Q: The target is SsrA-binding protein, with this sequence: MPVIMENKQARWRYHIIETWEAGIVLSGQEVKSLKTGHGDIRNAYISVRPVARPGKRRQRFEALLINAHIPPYAKAGPLPSYDPLRPRWLLFHGRELMALVGKMQMAGLTLVPLRVYTLNRRLKILVGLARGKSAVDKRATIRRREVERELRRHVLQRKR

The starting binder is: DEERELALEFIAELERATNPREARRVFRRFIRRFRRAASSALAEEFVERLQNVFDYYPELDADDADTVVVILMREAKQYLRQLSQ

The predicted pose of the binder on its target:
């Protein structure tokens, strides 16, 4: 699987408990831009928030990729309304997202972006359910030490 | 204008959708009408993002339909904000 972007700092900042694969809502020009290798998720994060729908009894959630930088694709011509940092919805199956929300509530866990890659001709994002390292560990890793291992091998720890 | 009215109608219809077939019908009707009404780069990106969502869920079950409806509504609201800028 070709890797498009990687958040090398994530393993330095977090203990990664489990991983999930999701889709990303992208336009055609965003897909082309990412394939040039100039996208950046190092400071990106995932916001999960409840959604209220009138007449629906079950609580639903949405997941947004925030602060991911995708520059405009140079060959697409002028894109005056394009925001390279626009929020982007992540695509999970509904039962997956509900399971993730349940796990996140259990111990102050958070969901962080790990890498973007191609699978079956579509762009996917690997997200990690993560626990922050202690304040001492976080201060040590704020100097942006690179996290190298495990995730480069595309070893996916998925909740069944 | 027509783009705005179609997007507002789309949001309202999505909000009322109660099952996967209804959500799919609302989406297909909107895309057909919107493509006839709008051709800007902003509109084209919006349509591509909506189609990206729909294509991720080729077998749209009831749990996925709720997720899709939420995302499509959010994308349409974002588009309306961009039109206002």
């Amino acid at each position: 699987m070709p890797v498009i972007m990687e958040n090398k700092q994530a393993r330095w900042r977090y203990h990664i408990i489990e991983t999930w694969e999701a889709g990303i809502v992208l336009s055609g020009q965003e897909v082309k831009s990412l394939k040039t290798g100039h996208g950046d998720i190092r400071n990106a994060y995932i916001s999960v928030r409840p959604v209220a729908r009138p007449g629906k009894r079950r609580q639903r959630f949405e997941a947004l990729l925030i602060n991911a930088h995708i520059p405009p694709y140079a060959k697409a011509g002028p894109l005056p309304s394009y925001d390279p940092l626009r929020p982007r919805w992540l695509l999970f199956h509904g039962r997956e997202l509900m399971a993730l929300v349940g796990k996140m509530q259990m111990a102050g866990l958070t969901l962080v972006p790990l890498r973007v890659y191609t699978l079956n001709r579509r762009l996917k994002i690997l997200v990690g359910l993560a626990r922050g390292k202690s304040a001492v560990d976080k201060r040590a890793t704020i100097r942006r030490r690179e996290v190298e291992r495990e995730l480069r091998r595309h070893v996916l720890q998925r909740k069944r | 204008d027509e783009e705005r009215e179609l997007a507002l109608e789309f949001i309202a219809e999505l909000e009322r959708a109660t099952n996967p077939r209804e959500a799919r019908r609302v989406f297909r009707r909107f895309i057909r009408r919107f493509r006839r009404a709008a051709s800007s780069a902003l509109a084209e990106e919006f349509v591509e993002r909506l189609q990206n969502v729909f294509d991720y869920y080729p077998e749209l079950d009831a749990d996925d339909a709720d997720t899709v409806v939420v995302i499509l509504m959010r994308e349409a609201k974002q588009y309306l904000r961009q039109l206002s800028q």

A: All structures and binding effects discussed here are computed, not measured.

Q: Trial 1 makes the binder mutations R49Q, D64Q and R74Y. What happens?

A: On the target, Arg49 touches Val25 and Ser27, Asp64 hydrogen-bonds to His93 and the Gly94 backbone, and Arg74 meets Trp89 and forms a salt bridge with Glu62. The combination is predicted to weaken binding, so the starting design remains the baseline. Gln49 and Tyr74 retain some packing, but those hydrogen bonds and the salt bridge disappear, which probably explains the loss.

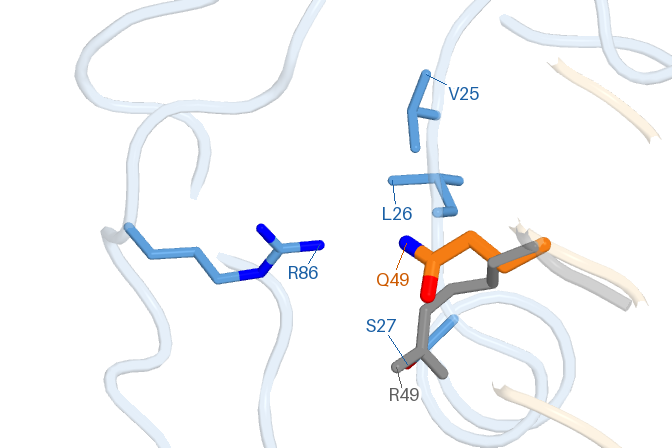
R49Q near target Val25, Ser27 and Arg86, with the old binder overlaid on the new pose (old side chain gray, new orange, target blue). Throughout, dashed lines are the polar contacts of just the one model drawn; the discussion ignores those that don't recur across predictions.

Q: What about Y56W with V70W in trial 2?

A: Tyr56 lies against target Gly23 and Leu91, bonding to the latter's backbone, while Val70 touches target Val51 and Arg53. Predicted binding is essentially unchanged, and the baseline stays. Trp56 covers more surface but loses its hydrogen bond; Trp70 reaches target Trp89 and bonds to Glu62. Gains and losses may cancel.

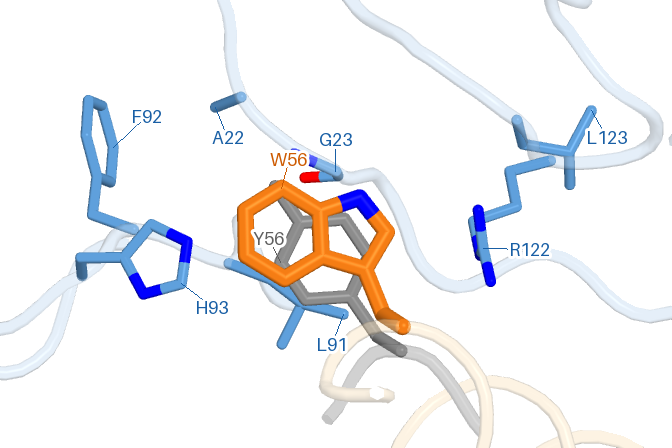
Y56W beside target Ala22, Gly23, Leu91, Phe92 and His93.

Q: How do V69W and V70E fare in trial 3?

A: Both valines touch target Arg53, and Val70 also meets Val51. This variant is predicted to bind far worse. Trp69 finds no lasting contact, and Glu70 sits near target Glu62, where the negative charges probably repel.

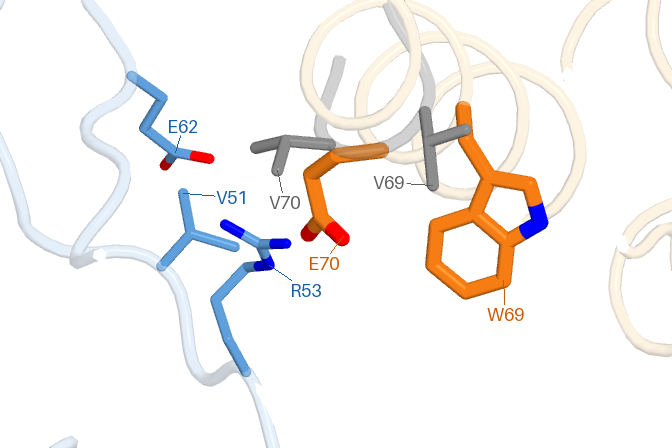
V70E and V69W with target Val51, Arg53 and Glu62.

Q: Trial 4 is D61Y alone. What does it do?

A: Asp61 lies in a binder loop without steady target contact. The mutation is computed to be strongly unfavorable. Tyr61 has no steady partner either, and the contacts offer little explanation; perhaps the loop's shape depends on aspartate.

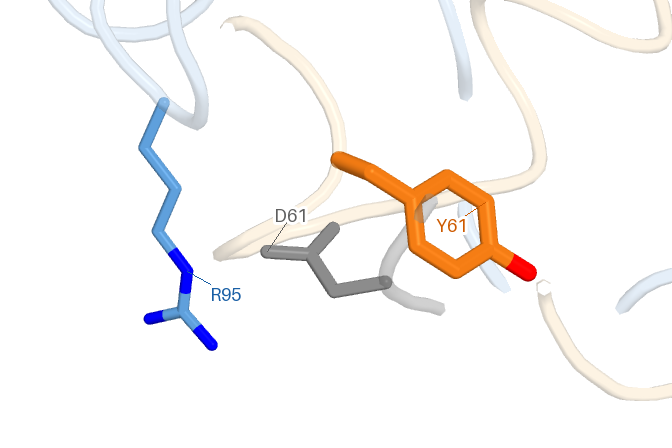
D61Y shown with target Arg95.

Q: And trial 5, D64G with E75K?

A: Both lie in the binder's fourth helix, where Asp64 bonds to target His93 and Gly94, and Glu75 rests against target Trp89. The pair is expected to reduce affinity. The binder shifts, Gly64 loses the hydrogen bonds and Lys75 leaves Trp89. Losing these anchors may be responsible, and glycine can also loosen a helix.

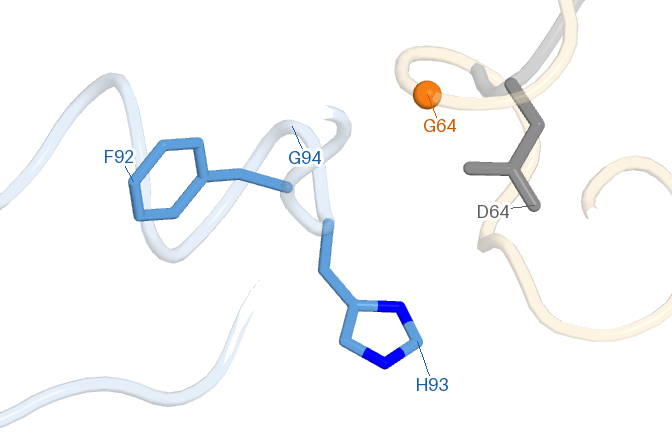
D64G beside target Phe92, His93 and Gly94.

Q: Trial 6 combines E15P, D55I and D63P. What is predicted?

A: Glu15 and Asp55 only graze the target, while Asp63 forms salt bridges with its Arg58 and Arg60. The modelled interface deteriorates sharply, and the binder cannot be placed reliably. Two prolines in helices may disrupt the fold, besides removing a well-matched charge.

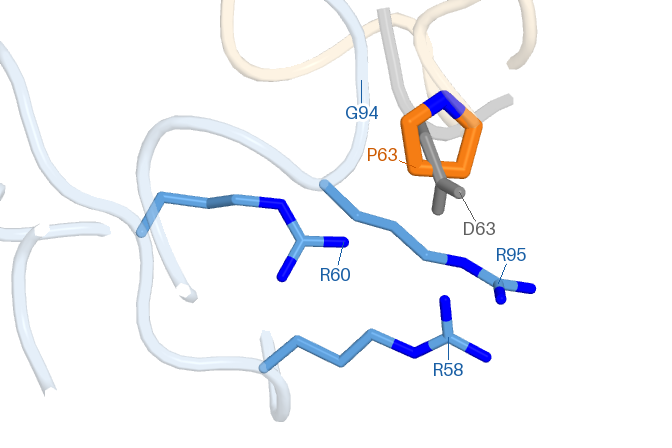
D63P with target Arg58, Arg60 and Arg95.

Q: What does T67L do in trial 7?

A: Thr67, in the fourth helix, just brushes target Phe92 and Gly94. The mutation is predicted to strengthen binding and joins the baseline. Leu67 reaches target Leu97, suggesting that a longer, nonpolar side chain fits this hydrophobic spot better.

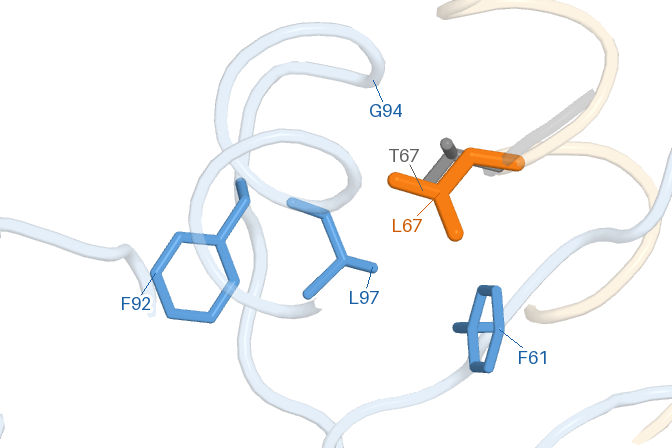
T67L among target Phe61, Phe92, Gly94 and Leu97.

Q: And N52E in trial 8?

A: Asn52, in the third helix, hydrogen-bonds to the backbone of target Leu26. The change is computed to be unfavorable. Glu52 trades that bond for a salt bridge with target Arg122, while binder Glu48 and Arg49 lose their packing against target Ser27. A charge may sit poorly beside this largely nonpolar stretch.

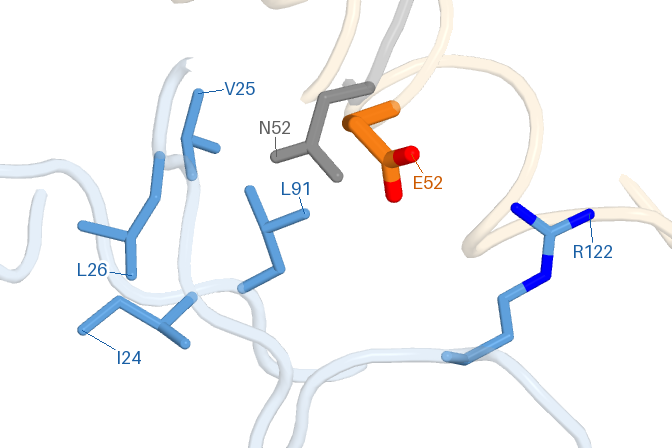
N52E near target Val25, Leu26 and Arg122.

Q: Trial 9 is Y56F. How does it compare?

A: Tyr56 contacts target Ala22, Gly23, Leu91, Phe92 and Lys124, and bonds to the Leu91 backbone. The variant is predicted to bind worse. Phe56 keeps most of the packing but lacks the hydroxyl, so that hydrogen bond probably matters. In trial 2, the larger ring or V70W may have offset its loss.

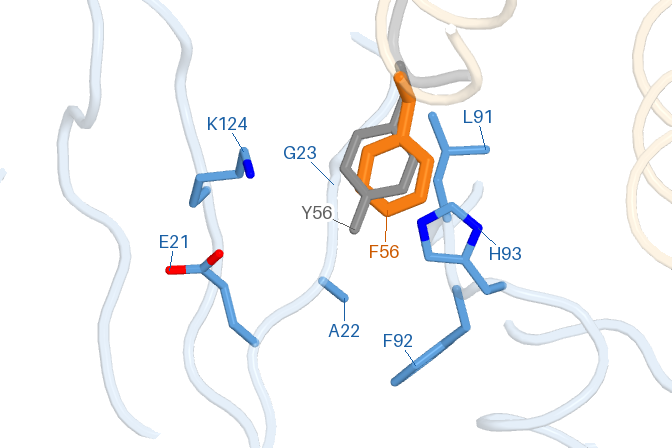
Y56F with target Ala22, Gly23, Leu91, Phe92 and His93.

Q: What comes of E5R, L42I and N52V in trial 10?

A: Glu5 has no steady partner, Leu42 grazes target Ser81, and Asn52 bonds to target Leu26. The trio is expected to enhance affinity and is carried forward. Val52 settles against target Val25, while Arg5 and Ile42 add no contacts. Binder Leu14 and Ala17 also gain backbone bonds to target Arg53. Nonpolar packing may suit position 52, although its effect is not isolated.

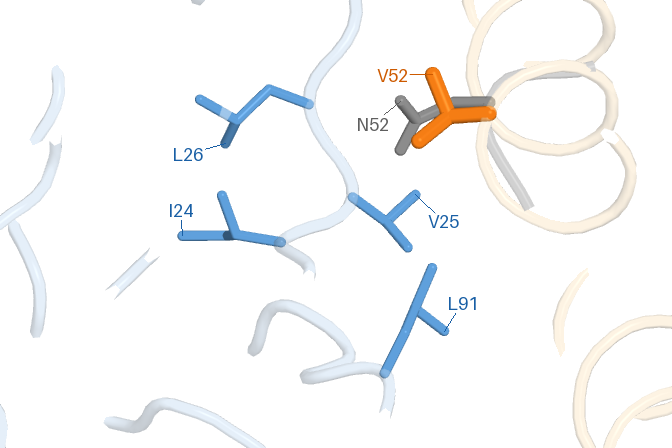
N52V beside target Ile24, Val25, Leu26 and Leu91.

Q: Trial 11 pairs Y57I with R74F. What follows?

A: Tyr57, in a loop, covers target Leu91, Phe92 and His93 and bonds to the Phe92 backbone; Arg74 meets target Glu62 and Trp89. The modelled interface deteriorates. Ile57 loses steady contact, and Phe74 keeps Trp89 but cannot form the salt bridge. Either loss could be responsible.

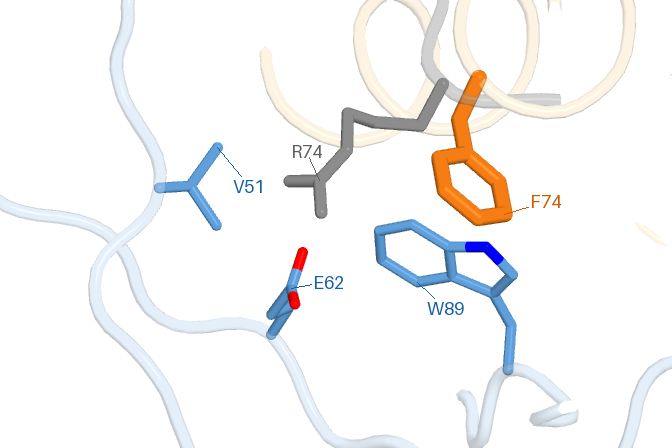
R74F with target Val51, Glu62 and Trp89.

Q: How about R49Q and D66W in trial 12?

A: Arg49 lies on target Val25 and Ser27, and Asp66 forms salt bridges with target Arg53 and Lys56. These mutations are predicted to weaken binding greatly. Trp66 touches more residues, but bulk seems a poor substitute for charge in this basic patch. Gln49 keeps only Val25, which binder Val52 and Val53 both lose, so the cost may be shared.

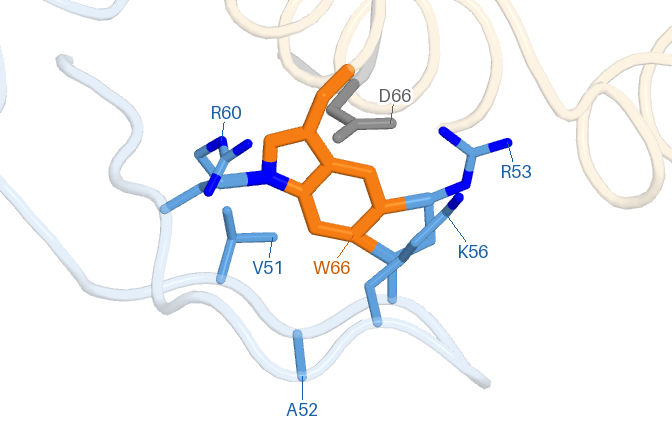
D66W among target Ala52, Arg53, Lys56 and Arg60.

Q: Trial 13 brings A17V, E45K and E75D. What is the result?

A: The Ala17 backbone bonds to target Arg53, Glu45 touches target Ser27, and Glu75 bonds to target Trp89. The set is computed to be highly unfavorable, with no dependable binding arrangement. Reversing one charge or shortening the reach toward Trp89 might contribute, but there are no reliable new contacts to judge by.

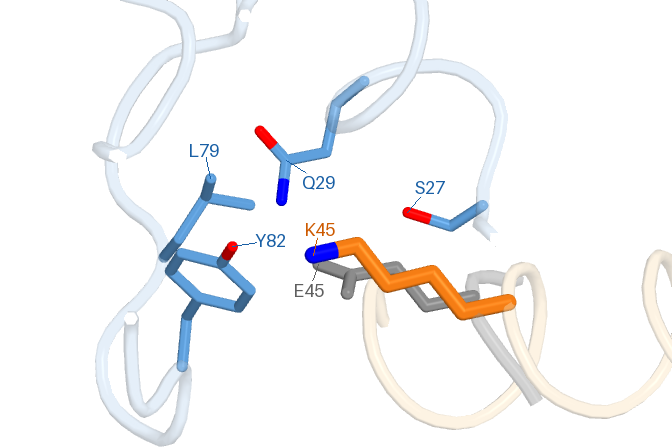
E45K near target Ser27 and Gln29, with the variant overlaid on the earlier design's pose.

Q: What do A65L and V70H do in trial 14?

A: Ala65 has no lasting target contact, and Val70 touches target Val51. The modelled interface improves, and both mutations enter the baseline. His70 keeps Val51, adds target Trp89 and hydrogen-bonds to target Glu62. A ring that donates a hydrogen bond plausibly suits this site. Still, Trp70 made similar contacts without a net gain, and Leu65, though it has no steady target contact, may contribute.

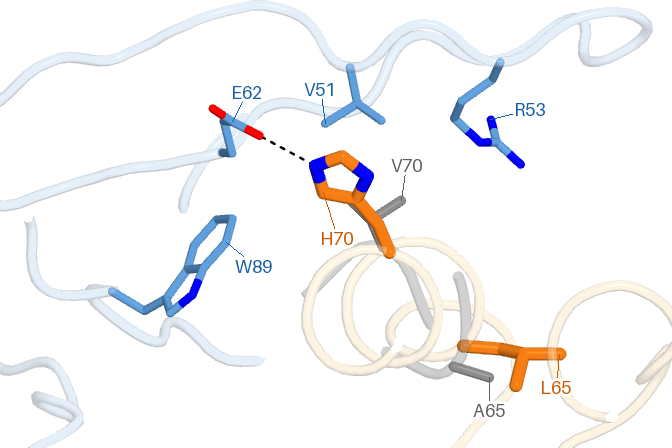
V70H and A65L with target Val51, Glu62 and Trp89.

Q: And A23L with Q78Y in trial 15?

A: Neither Ala23, in the second helix, nor Gln78, in the fourth, steadily touches the target. The variant is predicted to bind better and becomes the baseline. Leu23 gains no contact, Tyr78 only skims target Asp83 and Arg86, and binder Glu45 adds a bond to target Gln29. These small changes do not clearly explain the gain.

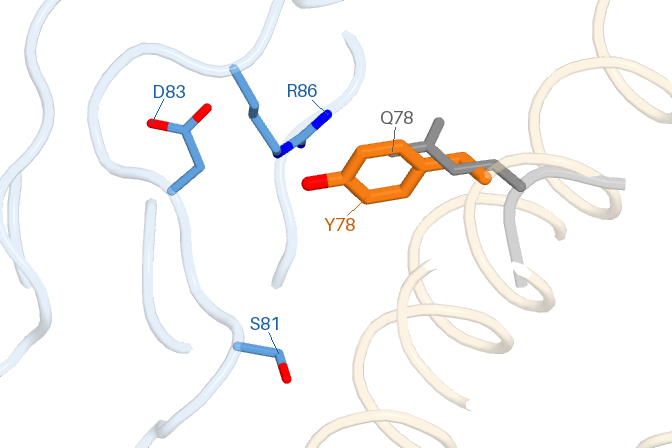
Q78Y near target Ser81, Asp83 and Arg86.

Q: Trial 16 makes D64S and Y78E. How does it fare?

A: Asp64 bonds to target His93 and Gly94, while Tyr78 skims target Asp83 and Arg86. The pair is expected to reduce affinity. Ser64 merely brushes Gly94, and Glu78 finds no partner. As with glutamine and glycine at position 64, the lost hydrogen bonds are a likely cause, though each came with other mutations.

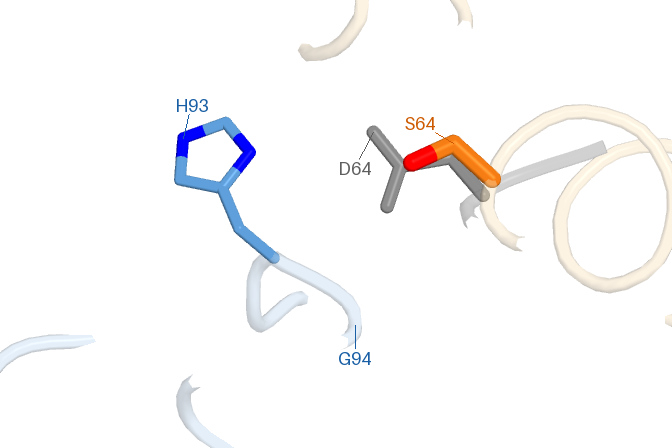
D64S beside target His93 and Gly94.

Q: What about R49W and Y57W in trial 17?

A: Arg49 rests on target Val25 near Arg86, and Tyr57 spans target Leu91 to His93. The variant is predicted to bind much worse, and its placement is uncertain. The tryptophans may be too bulky for these sites.

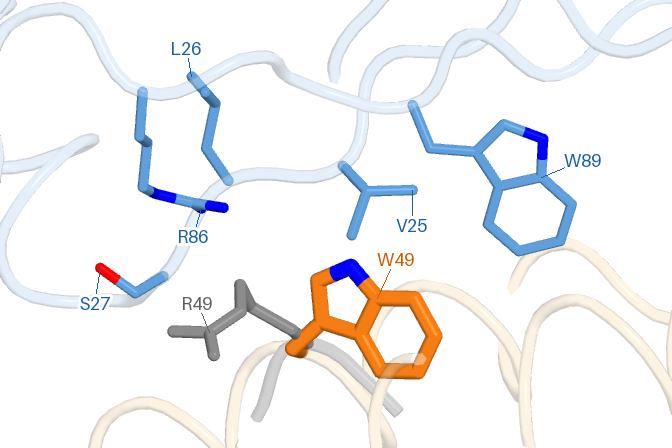
R49W with target Val25, Ser27, Arg86 and Trp89.

Q: Trial 18 combines I42N, E48L and R49F. What happens?

A: Along the third helix, Ile42 touches target Ser81, Glu48 bonds to the target's Gly28 backbone, and Arg49 meets target Val25. The mutations are predicted to weaken binding substantially. Asn42 loses contact, Leu48 swaps its bond for packing against target Ser27, and Phe49 stays on Val25. Binder Glu45 also releases target Gln29, so the loss of polar anchors probably contributes.

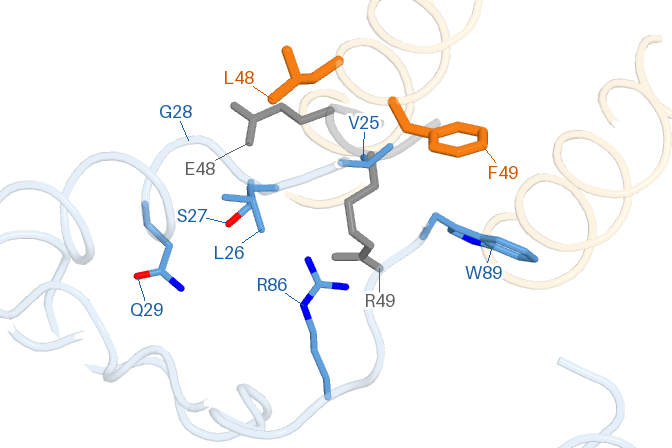
R49F and E48L near target Val25, Ser27, Gly28 and Gln29.

Q: Which design comes out best overall?

A: The baseline from trial 15, which carries E5R, A23L, L42I, N52V, A65L, T67L, V70H and Q78Y. It is predicted to bind far better than the starting design, with a confidently modelled interface.

Its sequence is: DEERRLALEFIAELERATNPRELRRVFRRFIRRFRRAASSAIAEEFVERLQVVFDYYPELDADDLDLVVHILMREAKYYLRQLSQ

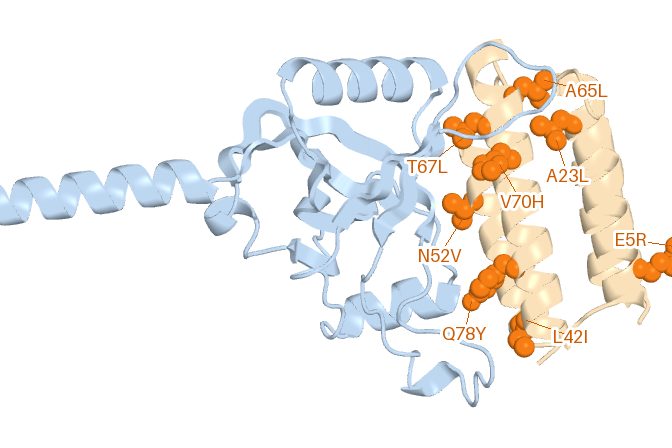
The final complex, with the target pale blue, the binder pale orange and the mutated side chains as orange spheres.

Q: What does this target want from a binder?

A: The predictions favor tyrosines at binder positions 56 and 57, which cover target Leu91 to His93 and hydrogen-bond to the backbone there. They also favor aspartates at 63 and 66, facing the target's arginines, and at 64, bonding to its His93 and Gly94.

Around target Glu62 and Trp89, the preferred set is histidine at 70, isoleucine at 71, arginine at 74 and glutamate at 75. In the third helix, glutamates at 45 and 48 bond to target Ser27 through Gln29, while binder Arg49, Val52 and Val53 cover target Val25. Leucine at 67 is the only predicted gain traced to a single mutation.

The predictions argue against acidic residues at 52 or 70, prolines in the helices, and trading hydrogen bonds or salt bridges for bulk, though much of that evidence comes from combined mutations. They also favor keeping binder Asp61, which suggests that a residue can matter without steadily touching the target.